# Substitutions in a nanobody against a Mycoavidus conserved domain protein

The starting design was a 116-residue nanobody (VHH) that could not be placed with confidence on its target, a conserved domain protein from Mycoavidus. All structures and binding outcomes here were computed, and none was measured.

Target sequence: MPYMISFERIGREQGRKQGLAEGVQRGQSTLLKTLLENKFGLLAEPYQQRLNKANVDTLQQWGKRTLIAQTLDEVF

Starting design: QLQLVESGGGLVQAGGSMRLSCAASGSISGYVMGWHRQAPGKQRELVAAIGGVSTAYDDSVKGRFTISRDNTKNTVYLQMNSLKVEDTAVYYCARIGVSRTEQNYWGQGTQVTVSS

Co-folded model of the target and the binder:
């Protein structure tokens, strides 16, 4: 027999999924920041803010570009 | 001074697989680690990097190579599948500095040769 899923259970599951997504985004942002600063030097604060706010798909695209880019402008 | 030692290289047929290991003499926890390669007559290039669990790959190896790490063993791995002749190179493990004032640490490299 089907049974109802409580709002409390749904809320906990949604909270857990958001926490995982934020962790993945932070990990990708941190990795990319390290690669960029190693390759191009200290990032100005506006670039750091962009990294902190970008979604995972964008961070992955910028990560791919970082591996081959010759200038910071080629990454963003 | 941190030392990095690569192992697992050798000769393999195209289409084959190989796993490289990089043993660090000290902790690598909290550091970005990378695998680089240098083919004859070419510049050394970064092909894979790993932070905590996040990874980045060059397009030429994406889907074929997997970087991983075991911080409890201070070891980094590169699983290489579907190897091609153009993957032939000396492969170097690196601990990537977090700023321009923190130097990178390099291993001495391990040769990977892919025959047709």
């Amino acid at each position: 027999m089907p049974y109802m899923i409580s709002f409390e259970r749904i809320g906990r599951e949604q909270g857990r999924k958001q926490g995982l997504a934020e962790g993945v985004q932070r990990g990708q942002s941190t990795l990319l920041k390290t690669l960029l600063e190693n390759k191009f030097g200290l990032l100005a604060e506006p670039y750091q803010q962009r990294l902190n706010k970008a979604n995972v798909d964008t961070l992955q695209q910028w990560g791919k570009r970082t591996l081959i880019a010759q200038t910071l402008d080629e990454v963003f | 001074q941190l030392q990095l030692v690569e192992s697992g290289g050798g000769l393999v047929q195209a289409g084959g697989s190989m796993r490289l290991s990089c043993a660090a003499s000290g902790s690598i926890s909290g550091y970005v680690m990378g695998w680089h390669r240098q083919a004859p007559g070419k510049q050394r290039e970064l092909v894979a990097a790993i932070g905590g669990v996040s990874t980045a790959y060059d397009d030429s190896v994406k889907g074929r190579f997997t970087i991983s790490r075991d911080n409890t063993k201070n070891t980094v791995y590169l699983q290489m599948n579907s190897l091609k002749v153009e993957d032939t190179a000396v492969y170097y493990c690196a601990r990537i500095g977090v700023s321009r004032t923190e130097q990178n640490y390099w291993g001495q490299g391990t040769q990977v040769t892919v025959s047709s």

Numbering runs sequentially along each chain and follows no antibody scheme. Each variant was compared with the parent sequence, meaning the best design up to that point. All substitutions were in the binder's complementarity-determining regions (CDRs).

## p.Val32Ile, p.Ser54Asp and p.Arg100Thr

In silico, p.Val32Ile (CDR1), p.Ser54Asp (CDR2) and p.Arg100Thr (CDR3) together lowered predicted affinity. They enlarged a hydrophobic side chain and shifted the charge toward negative, but without a reliable pose, no contact explained the loss.

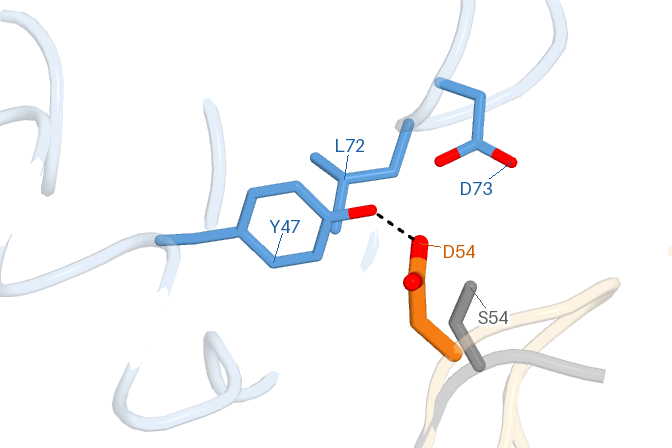
p.Ser54Asp with target Tyr47, Leu72 and Asp73 in blue, the old side chain gray and the new orange, and the old binder overlaid on the new pose. Here and below, any dashes link polar atoms that lie close in one sampled model; some don't hold up in repeat predictions, and the text doesn't count them.

## p.Val32Ala, p.Ile96Pro and p.Gly97Ile

Carrying p.Val32Ala in CDR1 with p.Ile96Pro and p.Gly97Ile in CDR3, the binder was predicted to attach less firmly. Adding proline and removing glycine both restrict a backbone, so CDR3 may have lost useful conformations, although its placement was uncertain.

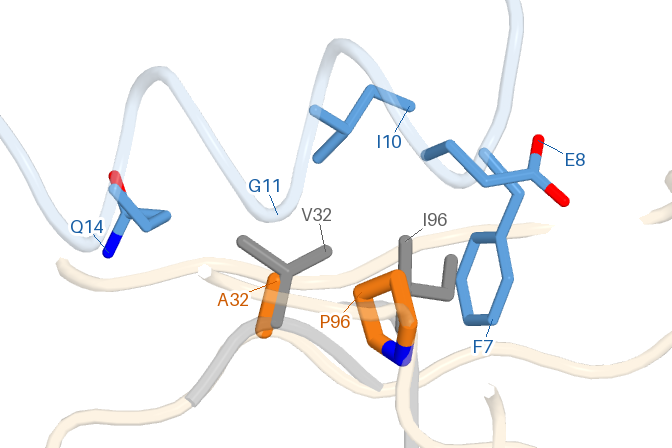
p.Val32Ala and p.Ile96Pro, overlaid on the new pose, with target Phe7, Glu8, Ile10 and Gln14.

## p.Ala49Leu, p.Tyr57Gln and p.Val98Ile

The computed effect of p.Ala49Leu and p.Tyr57Gln in CDR2 with p.Val98Ile in CDR3 was negative. Two aliphatic side chains grew and an aromatic ring gave way to an amide. No dependable contacts distinguished their contributions.

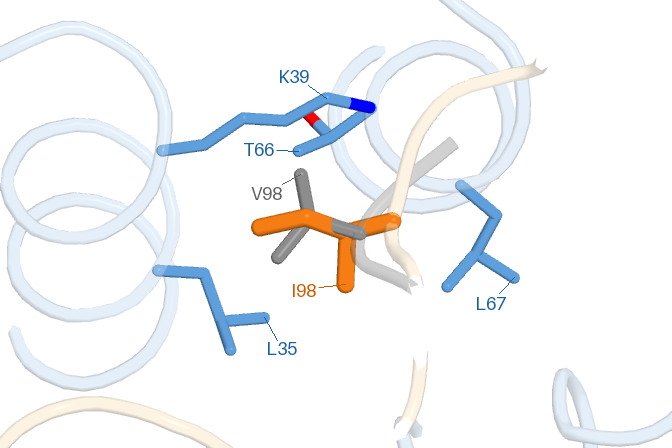
p.Val98Ile, overlaid on the new pose, with target Leu35, Lys39, Thr66 and Leu67.

## p.Arg100Trp

In silico, p.Arg100Trp lowered predicted affinity. A flexible, positive CDR3 side chain became a rigid aromatic one. With the pose unresolved, lost charge and added bulk were both possible causes.

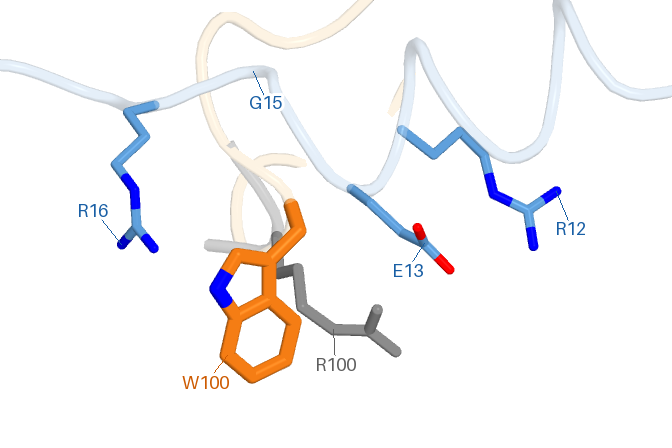
p.Arg100Trp, overlaid on the new pose, with target Arg12, Glu13, Gly15 and Arg16.

## p.Gln103Ser

Carrying p.Gln103Ser, the binder was expected to attach about as firmly as before. Shortening this polar CDR3 residue left the pose unsettled, and the parent sequence was kept.

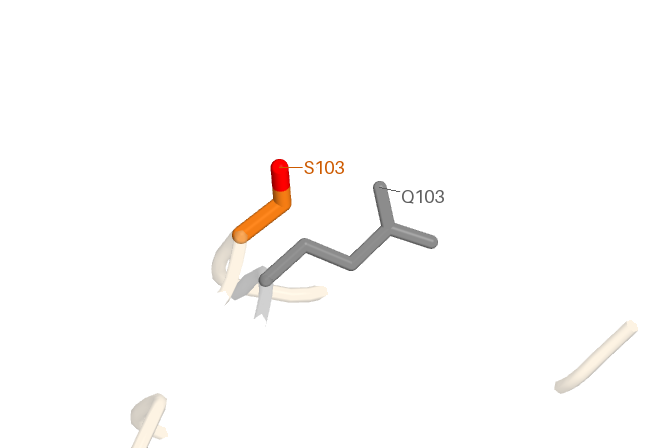
p.Gln103Ser, with no target residue near enough to draw.

## p.Ser54Ala, p.Gly97Ile and p.Arg100Leu

The modelled effect of p.Ser54Ala, p.Gly97Ile and p.Arg100Leu on binding was negative. CDR2 and CDR3 became more hydrophobic, which generally helps only when the added surface meets a complementary patch. No such fit could be established.

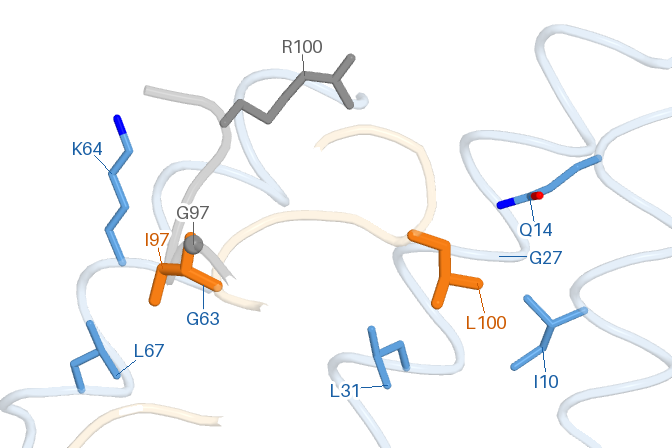
p.Arg100Leu and p.Gly97Ile, overlaid on the new pose, with target residues including Ile10, Leu31 and Leu67.

## p.Ser54His

In silico, p.Ser54His reduced predicted affinity. An imidazole ring may have been a poor replacement for the small hydroxyl in CDR2, though no trustworthy pose supported that inference.

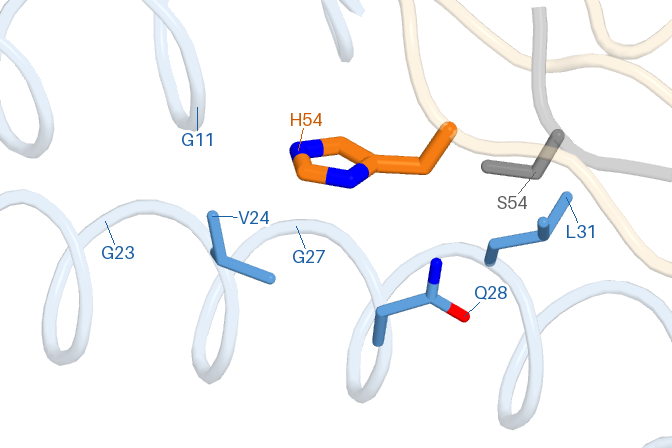
p.Ser54His with target residues including Val24, Gly27, Gln28 and Leu31.

## p.Ser54Val

Carrying p.Ser54Val, the binder was predicted to hold the target less firmly. Valine's branched side chain cannot hydrogen bond. Together with the histidine result, this suggested that serine suited this parent sequence, although its contacts were unknown.

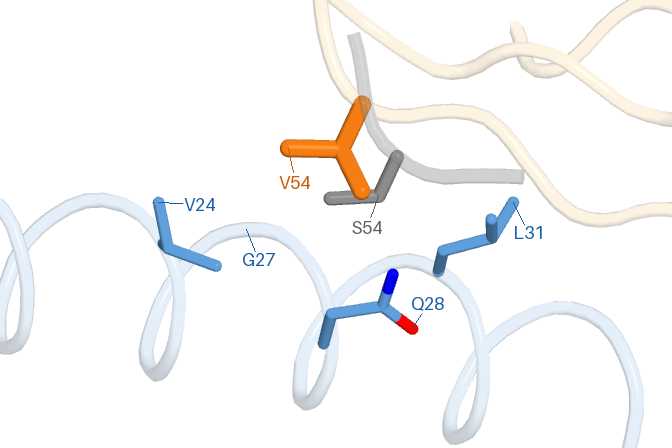
p.Ser54Val with target Val24, Gly27, Gln28 and Leu31.

## p.Ile50Leu, p.Ser54Pro and p.Asp58Glu

The predicted effect of p.Ile50Leu, p.Ser54Pro and p.Asp58Glu, all in CDR2, was negative. Proline could have distorted the loop, but it arrived with two conservative substitutions, and the pose was too doubtful to single it out.

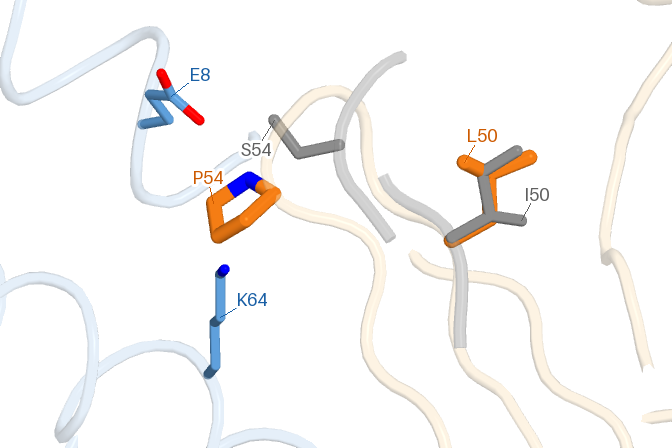
p.Ser54Pro and p.Ile50Leu, overlaid on the new pose, with target Glu8 and Lys64.

## p.Val32Thr

In silico, p.Val32Thr left predicted affinity about the same. Threonine preserved valine's branched shape in CDR1, which may explain the tolerance. The binder's placement stayed uncertain, and the substitution was not retained.

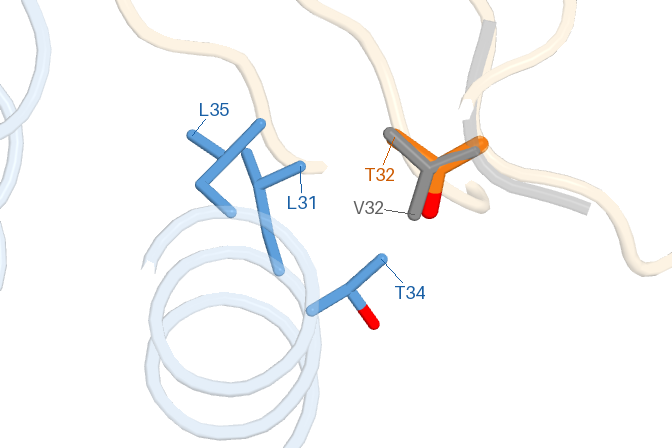
p.Val32Thr with target Leu31, Thr34 and Leu35.

## p.Gly97Asp

Carrying p.Gly97Asp, the binder was expected to attach less firmly. Contacts offered no explanation, but both combinations containing isoleucine here had also lost ground, consistent with CDR3 needing glycine's small size or flexibility.

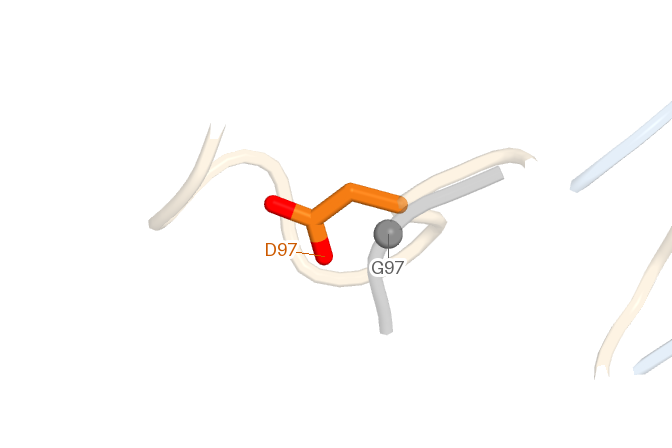
p.Gly97Asp, overlaid on the new pose, with no target residue near enough to draw.

## p.Tyr57Leu

The computed effect of p.Tyr57Leu on binding was roughly neutral. Neither the ring nor the hydroxyl of this CDR2 tyrosine seemed essential while the pose was undefined. The parent sequence stayed unchanged.

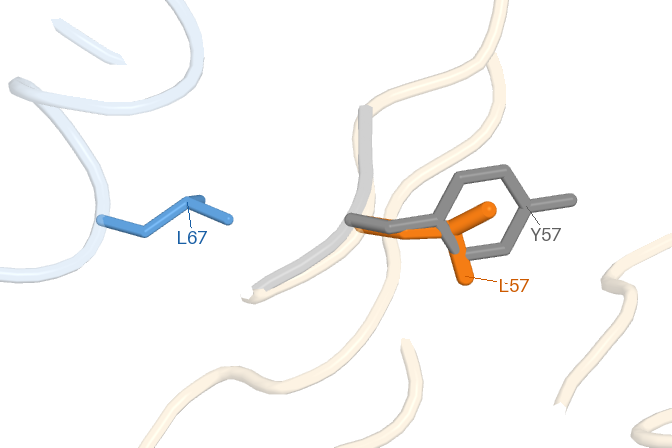
p.Tyr57Leu with target Leu67.

## p.Ile96Asn

In silico, p.Ile96Asn lowered predicted affinity. A polar amide replaced a branched hydrocarbon in CDR3, possibly removing useful packing, though no partner could be reliably identified.

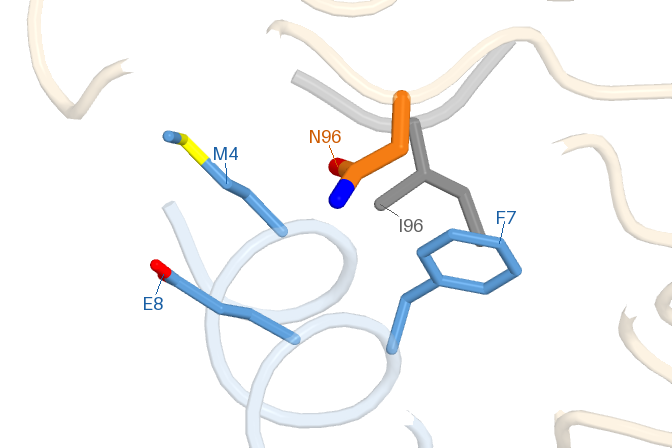
p.Ile96Asn, overlaid on the new pose, with target Met4, Phe7 and Glu8.

## p.Ala49Tyr

Carrying p.Ala49Tyr, the binder was predicted to attach less firmly. Like the earlier combination containing leucine here, this hinted at limited room at the start of CDR2, without a credible pose to confirm it. The starting design remained the parent sequence.

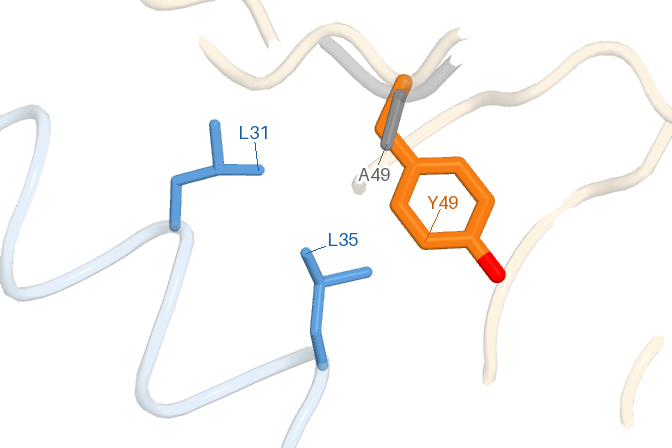
p.Ala49Tyr with target Leu31 and Leu35.

## p.Gly51Leu, p.Asp58Gln and p.Val98Ser

The predicted effect of p.Gly51Leu and p.Asp58Gln in CDR2 with p.Val98Ser in CDR3 was strongly positive. Unlike its parent sequence, this variant had a well-defined position on the target's helices. Binder Leu51 packed against target Thr30 and Leu31, binder Gln58 rested on target Leu67 and Ile68, and binder Ser98 only grazed target Thr34 and Glu37.

Leucine supplied nonpolar surface that glycine lacked, glutamine may have avoided placing a charge beside hydrophobic residues, and serine plausibly suited its polar neighbours. None was tested alone, so the gain belonged to the set. This variant became the parent sequence.

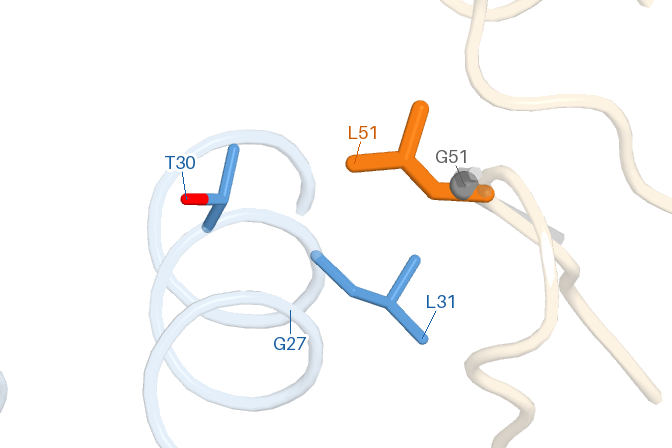
p.Gly51Leu with target Gly27, Thr30 and Leu31.

## p.Ala56Leu

In silico, p.Ala56Leu raised predicted affinity. In CDR2, alanine had only brushed target Leu31 and Leu67, whereas leucine settled against target Gly63 and Leu67. A glycine leaves a shallow hollow on a helix, which the longer side chain probably filled.

Elsewhere, the backbone of binder Thr55 gained a hydrogen bond to target Gln60, while binder Ala49, Ser54 and Gln58 lost their packing against target Leu35, Leu31 and Ile68, respectively. The gains apparently outweighed the losses, and this variant became the parent sequence.

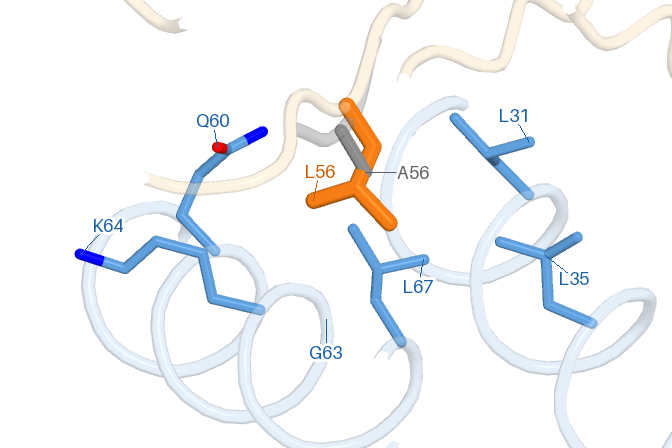
p.Ala56Leu with target Leu31, Leu35, Gln60, Gly63, Lys64 and Leu67.

## p.Val32Tyr, p.Ser99Gly and p.Arg100Trp

Carrying p.Val32Tyr, p.Ser99Gly and p.Arg100Trp, the binder was predicted to attach far less firmly. In the parent sequence, Val32 of CDR1 had nestled against target Leu31 and Thr34. In CDR3, Ser99 had skimmed target Glu37 and Asn38, while Arg100 lay against target Phe40 and Gly41 and shared a backbone-to-backbone hydrogen bond with target Glu37.

The variant could no longer be placed reliably. Tyrosine may have crowded the helix, glycine may have loosened the loop, and tryptophan had already been unfavorable alone in the starting design. Their shares could not be separated, and none was carried forward.

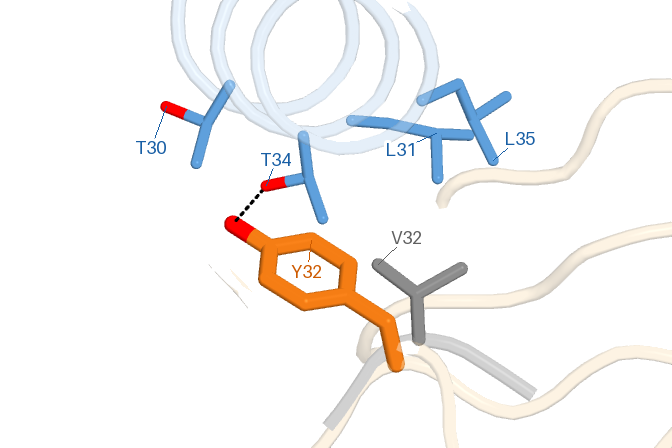
p.Val32Tyr with target Thr30, Leu31, Thr34 and Leu35.

## p.Ser54Val, p.Arg100Lys and p.Asn104Asp

The modelled effect of p.Ser54Val, p.Arg100Lys and p.Asn104Asp on binding was about neutral. Binder Ser54 had packed against target Gly27 and Gln28 and hydrogen bonded to the latter's backbone. Valine gave up that bond but extended the packing to target Val24 and Leu31. In CDR3, Lys100 kept the backbone bond to target Glu37 and contact with target Gly41 but lost target Phe40. Binder Asp104, like the asparagine before it, hydrogen bonded to target Asn38.

Gains and losses may have cancelled. Valine alone had been unfavorable in the starting design, so its cost was either masked here or dependent on the surrounding sequence. The parent sequence was kept.

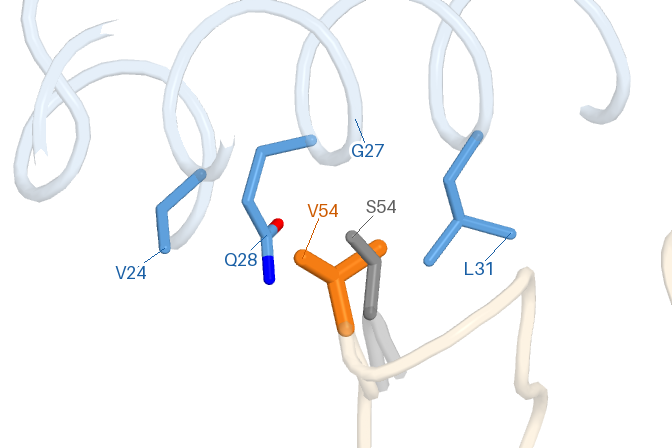
p.Ser54Val with target Val24, Gly27, Gln28 and Leu31.

## The final design

The best design combined p.Gly51Leu, p.Ala56Leu, p.Asp58Gln and p.Val98Ser. It ranked far above the start and had a confidently predicted interface.

Final sequence: QLQLVESGGGLVQAGGSMRLSCAASGSISGYVMGWHRQAPGKQRELVAAILGVSTLYQDSVKGRFTISRDNTKNTVYLQMNSLKVEDTAVYYCARIGSSRTEQNYWGQGTQVTVSS

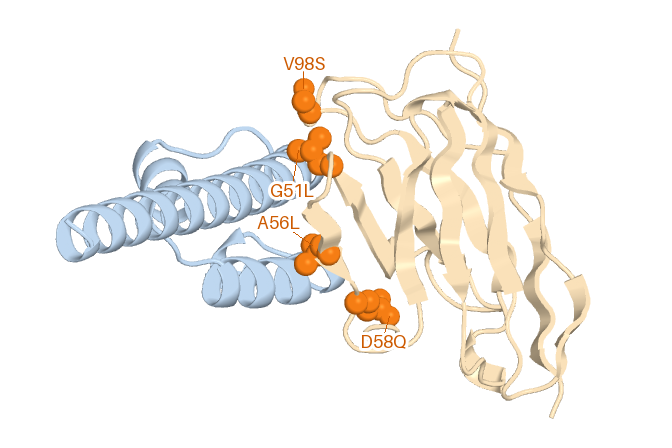
The final complex, with the target pale blue, the binder pale orange and side chains that differ from the start as orange spheres.

## What this target wants from a binder

The predictions favored aliphatic side chains covering the helical surface around target Leu31, Leu35 and Leu67. Binder Val32 and Leu51 met target Leu31, binder Ile96 met target Leu35, and binder Leu56 and the uncharged Gln58 met target Leu67. Leu46 in the binder's framework spanned target Leu35 and Leu67. Of the retained substitutions, only leucine at position 56 showed its benefit in isolation.

Around that patch, the models favored polar partners. Binder Ser54 and the Thr55 backbone hydrogen bonded to target Gln28, with Thr55 also reaching target Gln60, and the binder's acidic framework residue Asp59 formed a salt bridge with target Lys64. The binder's Gly97 backbone and Asn104 engaged target Asn38, while its Arg100 backbone paired with target Glu37. Valine at binder position 54, lysine at 100 and aspartate at 104 were tolerated together.

In the starting binder, the predictions argued against tyrosine at 49, histidine or valine at 54, asparagine at 96, aspartate at 97 and tryptophan at 100. Once the interface was defined, they strongly disfavored combining large aromatics at 32 and 100 with glycine at 99. Overall, they favored a compact residue at 32, glycine at 97, a long positive side chain at 100 and leucine-sized packing from CDR2.